The starting design is a nanobody modelled against an SMI1 / KNR4 family protein from Streptococcus. Every structure and binding outcome here is a computational prediction, and none comes from an assay.

Starting design: EVQLVESGGGVVQPGGSLRLSCAASGFSISSALLYWYRQAAGIERELIASILSPLLIKYVKSVKGRFTISRDNSENTMYLQMNSLRAEDTGLYYCATFHYDPDTGKAVEHWGQGTLVTVSS

Target: MEQDIFGFEFPSFYHQFLLEWDEVDPYEIGDSGICLYAKEDLLERNETYQIEVDEPDFFMIGQEGDLAYFIKKNADDCIYENDLGALGSLEMQKVAATVYDFIDKVLEKRL

Modelled complex:
Amino acid sequence: MEQDIFGFEFPSFYHQFLLEWDEVDPYEIGDSGICLYAKEDLLERNETYQIEVDEPDFFMIGQEGDLAYFIKKNADDCIYENDLGALGSLEMQKVAATVYDFIDKVLEKRL
Amino acid sequence: EVQLVESGGGVVQPGGSLRLSCAASGFSISSALLYWYRQAAGIERELIASILSPLLIKYVKSVKGRFTISRDNSENTMYLQMNSLRAEDTGLYYCATFHYDPDTGKAVEHWGQGTLVTVSS
Repeated sequence: MEQDIFGFEFPSFYHQFLLEWDEVDPYEIGDSGICLYAKEDLLERNETYQIEVDEPDFFMIGQEGDLAYFIKKNADDCIYENDLGALGSLEMQKVAATVYDFIDKVLEKRL
Repeated sequence: EVQLVESGGGVVQPGGSLRLSCAASGFSISSALLYWYRQAAGIERELIASILSPLLIKYVKSVKGRFTISRDNSENTMYLQMNSLRAEDTGLYYCATFHYDPDTGKAVEHWGQGTLVTVSS
């Protein structure tokens, strides 16, 4: 159970995405520069960027440089965006209804 | 109540075509992940095609180029067009979805009962 490893349960569609992308490498979305982390890297990535300190209600799942993407703990399936330099300062921006909607929007260049 | 009802299976000669339908009720397929699986006798059920988003459509190697998964949101129905059928395509074909249950708000997996496709000379 994700609760035992991550301290919360992942949103349903993100959980499904991780089941379908069962690889050691991050999922690169087309040629966009955006990647979604592999499941085994998630804890280390969140620890490295100190997400629990700055945004304890969120969990980082991907990035493009200093622009990062998140799920919200115990809330919804939405994907959120924030600049890594603005964590704790600026409000998280909802950018997609699910991780699959997010991937689709990135591929269509509608972010 | 959520239902998935497959149809369109039957007996066809090698090289022939069939179109399978999967009619959904109780939820909208427009926001669902959509799948076709098949199961030959004595073999585990295998995923053969999926629509994960309008731009993420996947096929297993053995059907790529011959089968086409599609959907019609206005009919709340997904399809599997099967061309150039071979004896090895014989099996029970299932549709499946991963979607929000309208009563609970949680995403759940549902399966149809299957439709039989027999390819024989």

Numbering runs sequentially along each chain, not by an antibody scheme. In CDR1, binder Leu33 rests against target Phe13, Gln16 and Tyr100, while Tyr35 hydrogen-bonds to target Gln16 and Glu20. CDR2 reaches the target helix carrying Asp104 and Leu107, and CDR3 gathers around target Phe13.

Q: Round 1 tries F98L+Y100M in CDR3. What follows when two rings become flexible hydrophobic side chains?

A: The predicted effect is strongly negative. The rings covered target Phe13, and the tyrosine hydrogen-bonded to target Asp77. The variant has no reliable placement, leaving the cause unclear.

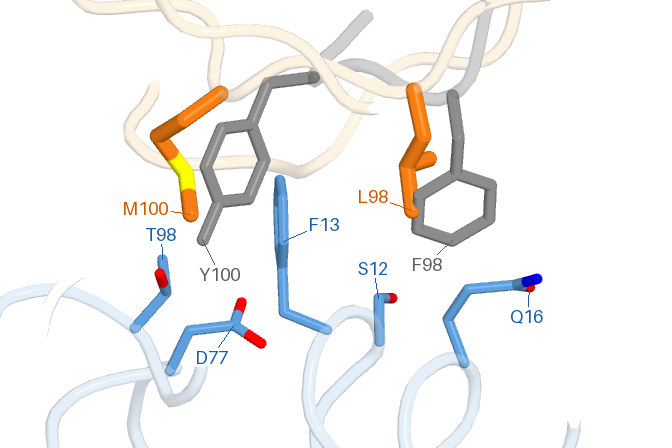
F98L+Y100M near target Ser12, Phe13, Gln16 and Asp77, with old side chains gray, new ones orange and target residues blue. Dashes in these pictures mark polar contacts in a single prediction; the description keeps to bonds found in a majority of the models.

Q: What about L52Y+F98L, pairing that leucine with a CDR2 tyrosine?

A: The calculation strongly favors it, and it becomes the current lead. Binder Tyr52 leaves target Glu20 and spreads across target Tyr100, Asp101 and Asp104, plausibly suiting a broad ring. Leu98 retains target Ser12 and Phe13. Binder Tyr35 loses its hydrogen bonds, but Ser50 gains one to target Glu20, which framework Leu47 now also touches.

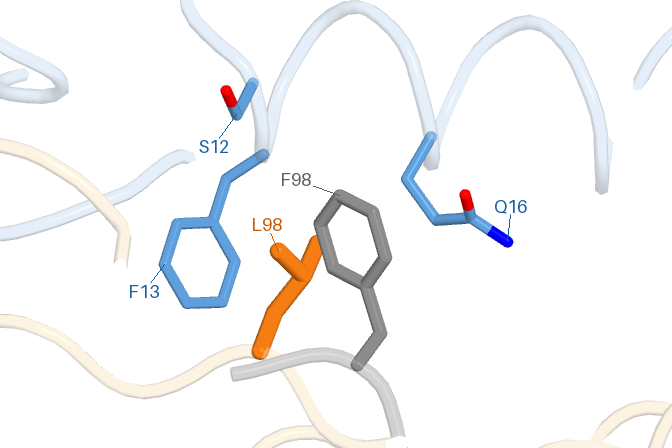
F98L beside target Ser12, Phe13 and Gln16.

Q: How does L55A+Y100F fare, shortening a CDR2 side chain and removing a CDR3 hydroxyl?

A: It is computed to be favorable and is carried forward. Ala55 only grazes target Leu107, where leucine packed. Phe100 keeps target Thr98 and trades Ala97 for Phe13 and Asp77, while binder Leu56 gains target Trp21. This packing may outweigh CDR3's lost backbone hydrogen bonds with Asp77.

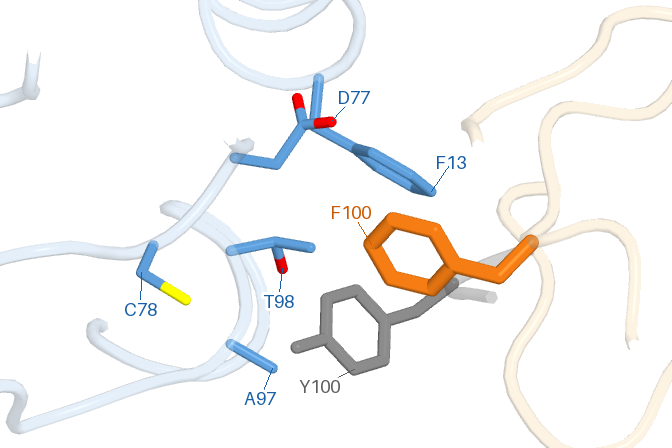
Y100F among target Phe13, Asp77, Ala97 and Thr98.

Q: What do two leucines, K58L+F100L, do in CDR2 and CDR3?

A: They are predicted to be harmless but no help, so the current lead stays. Binder position 58 shifts from target Trp21 to Glu20, and Leu100 still covers target Phe13 and Thr98, perhaps doing much of the ring's job.

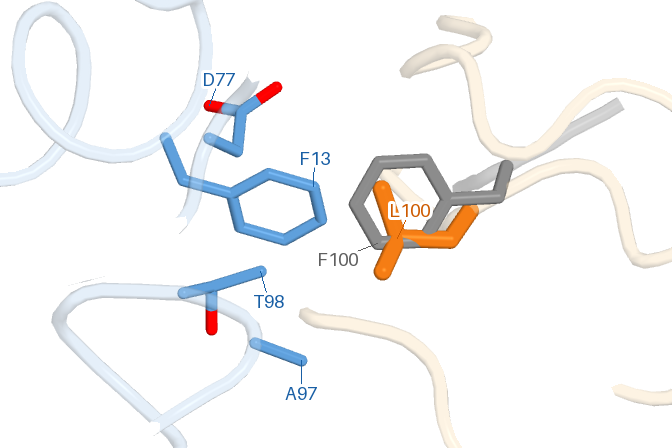
F100L with target Phe13, Asp77, Ala97 and Thr98.

Q: And if two binder rings shrink, with Y52L+F100A?

A: The design is far less likely to bind, by the model, and finds no dependable pose. Tyr52 lay against target Tyr100 and Phe100 against target Phe13, so both patches may lose cover.

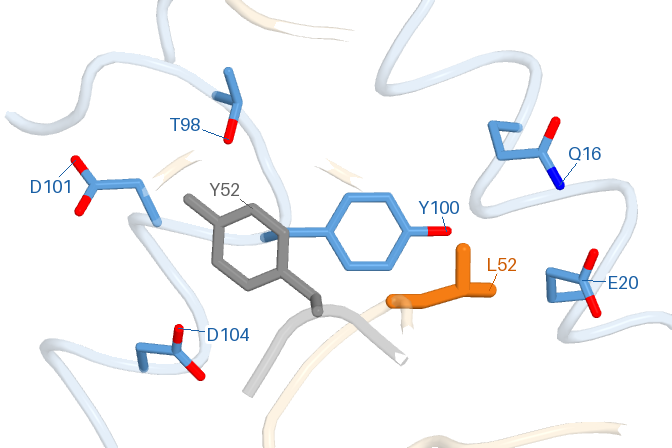
Y52L near target Glu20, Tyr100, Asp101 and Asp104.

Q: Round 6 brings S53I+A107E, in CDR2 and CDR3. What happens?

A: The pair is heavily disfavored by the calculation, with no trustworthy pose. Isoleucine cannot replace Ser53's side-chain hydrogen bond to target Asp104, and glutamate puts charge where Ala107 met target Phe13. Either could be responsible.

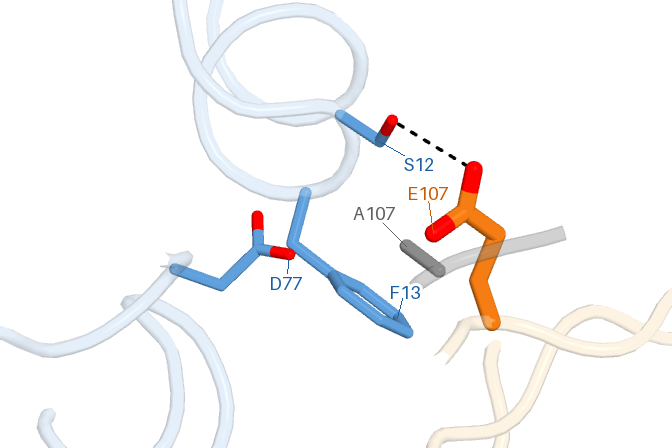
A107E beside target Ser12, Phe13 and Asp77.

Q: How about L33E+S50Y, adding charge to CDR1 and a ring to CDR2?

A: This is predicted to be very harmful, and the binder's position becomes uncertain. Leu33 offered a nonpolar surface to target Gln16 and Tyr100, which glutamate probably mimics poorly. Tyrosine may also be too large to preserve Ser50's bond to target Glu20.

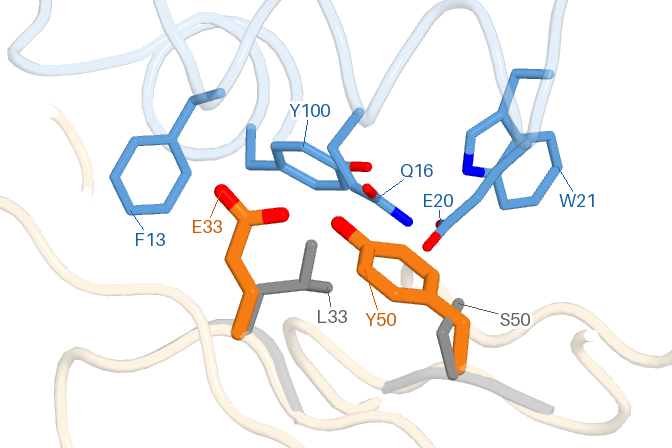
L33E+S50Y laid onto the earlier design's pose, near target Gln16, Glu20 and Tyr100.

Q: What comes of Y52I+L98F, which removes a CDR2 ring and restores one in CDR3?

A: It is computed to be highly unfavorable. The mutations replace side chains that met target Tyr100 and Phe13 respectively, but no credible complex emerges to show which matters more.

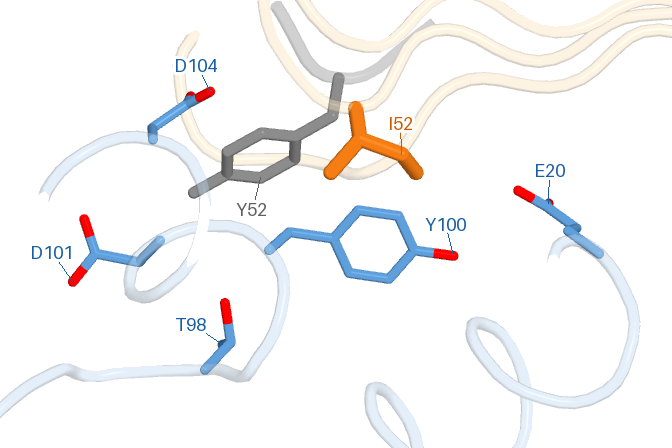
Y52I laid onto the earlier design's pose, near target Tyr100, Asp101 and Asp104.

Q: Within CDR2, what is the effect of S50I+L56I?

A: The predicted effect is sharply negative. Ile50 touches target Glu20 without serine's hydrogen bond, possibly leaving that charge poorly satisfied. Ile56 trades target Trp21 for Asp104, and binder Lys58 loses Trp21 too.

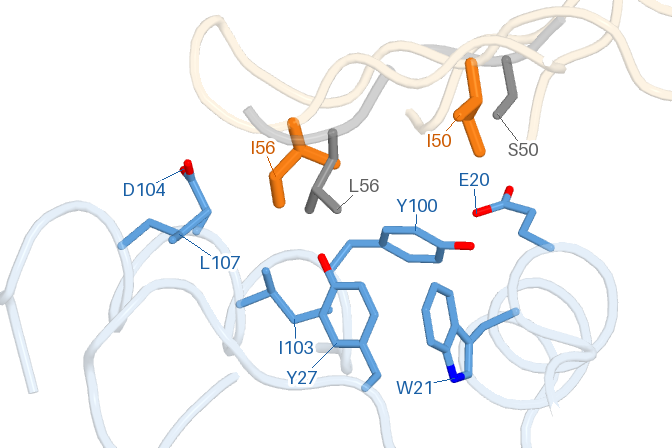
S50I+L56I among target Glu20, Trp21, Tyr100, Ile103 and Asp104.

Q: Round 10 combines CDR1 and CDR3 mutations as Y35R+F100L. How does it compare?

A: It is predicted to be helpful and becomes the current lead. Tyr35 only brushed target Gln16, whereas the longer arginine packs against it and forms a hydrogen bond. Leu100 keeps the ring's partners and adds target Ala97, while binder Leu56 gains target Asp104. F100L brought no gain alongside K58L, which hints at Arg35 without isolating it.

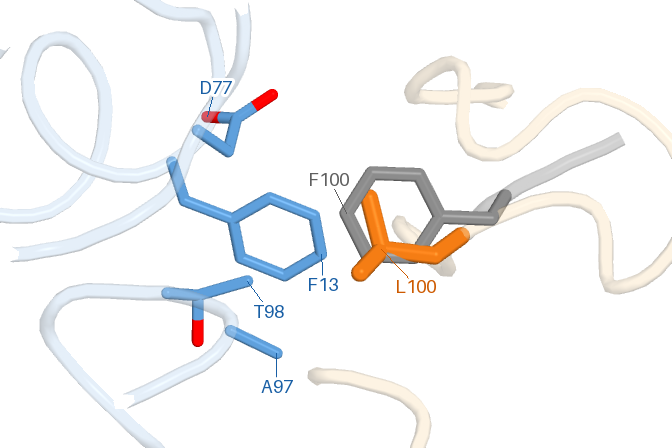
F100L amid target Phe13, Asp77, Ala97 and Thr98.

Q: What does Y52H+K106L do, with a smaller CDR2 ring and one less CDR3 charge?

A: The calculation is indifferent, and the pair is not kept. His52 still lies against target Tyr100 and hydrogen-bonds to Asp104, perhaps offsetting reduced packing. Binder Lys106 hardly reached target Ala75, and leucine makes no lasting contact.

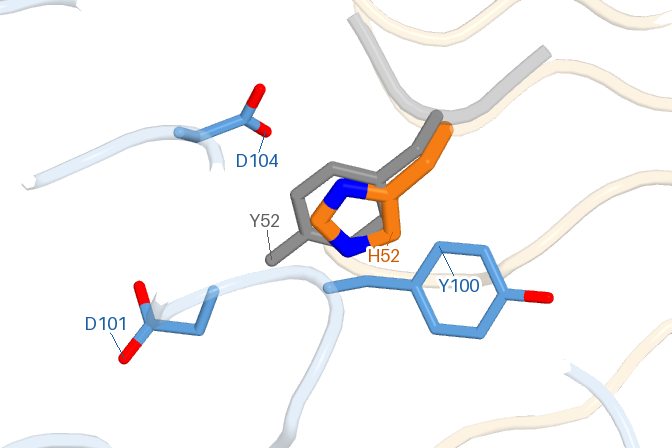
Y52H against target Tyr100, Asp101 and Asp104.

Q: And with aspartate instead, Y52D+K106L?

A: Binding is far less likely, by the model. K106L is shared with the previous round, so the difference traces to binder Asp52. It hydrogen-bonds to target Tyr100 but sits near target Glu20, where like charges probably repel.

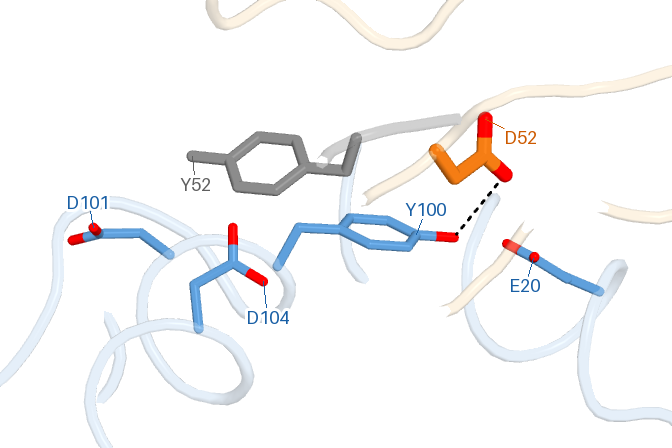
Y52D with target Glu20, Tyr100, Asp101 and Asp104.

Q: What if two CDR2 serines grow, through S50Y+S53R?

A: The result is computed to be very unfavorable. Their hydrogen bonds to target Glu20 and Asp104 disappear, although Tyr50 packs against Glu20. Arg53 forms a salt bridge with target Asp101 but approaches target Arg110, whose positive charge may cancel that benefit.

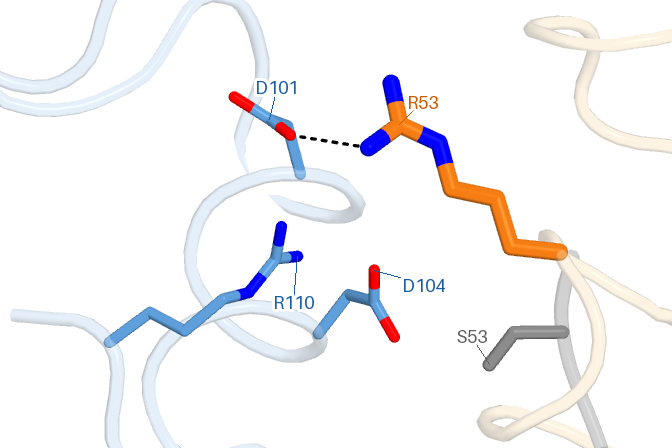
S53R near target Asp101, Asp104 and Arg110.

Q: How do two phenylalanines, A55F+L98F, fare in CDR2 and CDR3?

A: They are disfavored by the calculation. Phe55 reaches target Leu107 and Leu111, and binder Arg35 gains a salt bridge to target Glu20. However, Phe98 loses target Ser12, and binder Leu33 and Arg35 stop packing against target Gln16. These mixed changes do not clearly explain the decline.

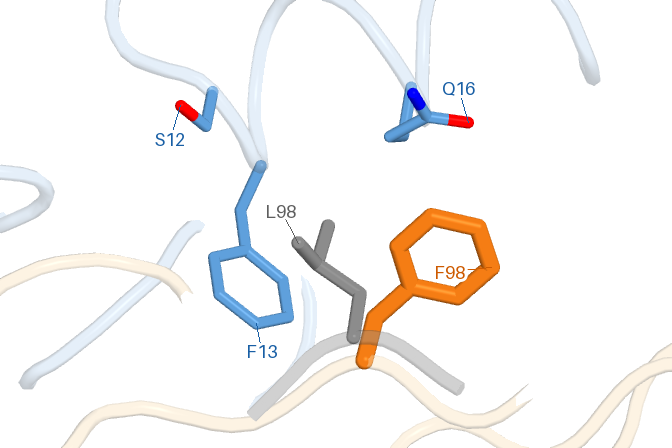
L98F beside target Ser12, Phe13 and Gln16.

Q: What about Y52R+H99L, a positive charge in CDR2 and a leucine in CDR3?

A: The predicted effect is large and negative, with no settled pose. Flexible arginine may poorly replace Tyr52's flat face on target Tyr100. Binder His99 only skimmed target Phe13, but could help shape its own loop.

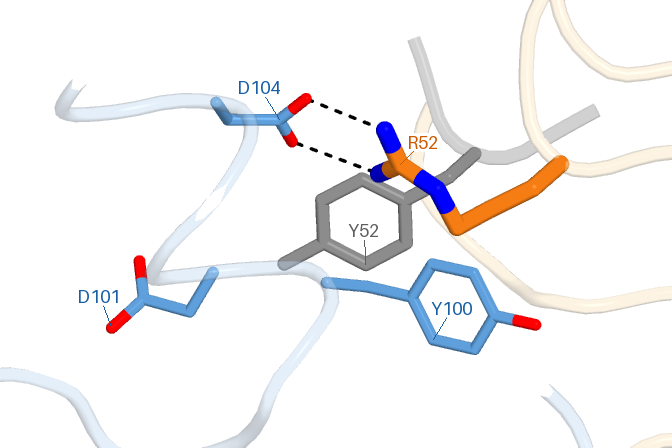
Y52R near target Tyr100, Asp101 and Asp104.

Q: What happens when those positions take phenylalanine, as Y52F+H99F?

A: This is predicted to be very harmful, again without a reliable placement. Binder Tyr52's hydroxyl may matter near target Asp101 and Asp104, or His99, replaced in both rounds, may support CDR3. The pair cannot separate these explanations.

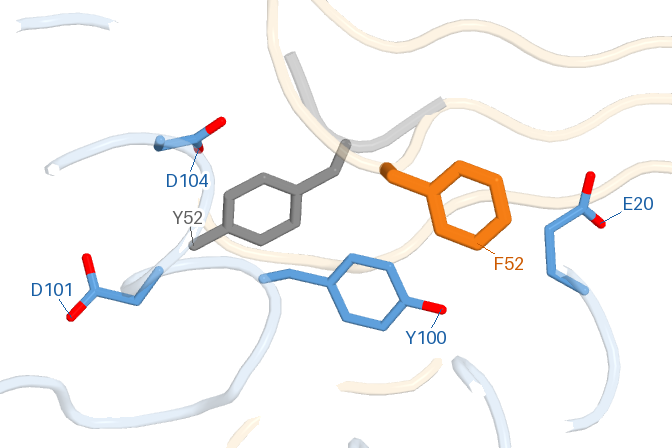
Y52F with target Glu20, Tyr100, Asp101 and Asp104.

The best design comes from round 10 and is far more likely to bind than the start, by the model, with a confidently predicted interface. Relative to the start, it carries Y35R+L52Y+L55A+F98L+Y100L.

Final design: EVQLVESGGGVVQPGGSLRLSCAASGFSISSALLRWYRQAAGIERELIASIYSPALIKYVKSVKGRFTISRDNSENTMYLQMNSLRAEDTGLYYCATLHLDPDTGKAVEHWGQGTLVTVSS

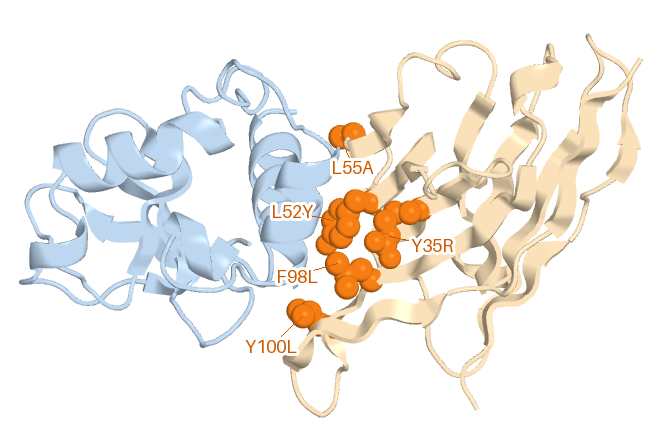
The final complex, with the target pale blue, the binder pale orange and side chains that differ from the start as orange spheres.

Against this target, the predictions favor hydrophobic cover for its Phe13 and Tyr100, bordered by hydrogen bonds. Binder Leu98, Leu100 and Ala107 surround the phenylalanine, while Leu33, Tyr52 and Leu56 cover the tyrosine. Binder position 52 appears to prefer a polar ring, tyrosine or histidine. Small serines at binder positions 50 and 53 suit target Glu20 and Asp104, and a long donor at 35 reaches target Gln16.

The clearest thing to avoid is negative charge at binder position 52. The predictions also discourage bulky replacements for the two serines, glutamate at 33 or 107, phenylalanine at 98, alanine at 100 and replacing His99, though each of these warnings rests on paired mutations.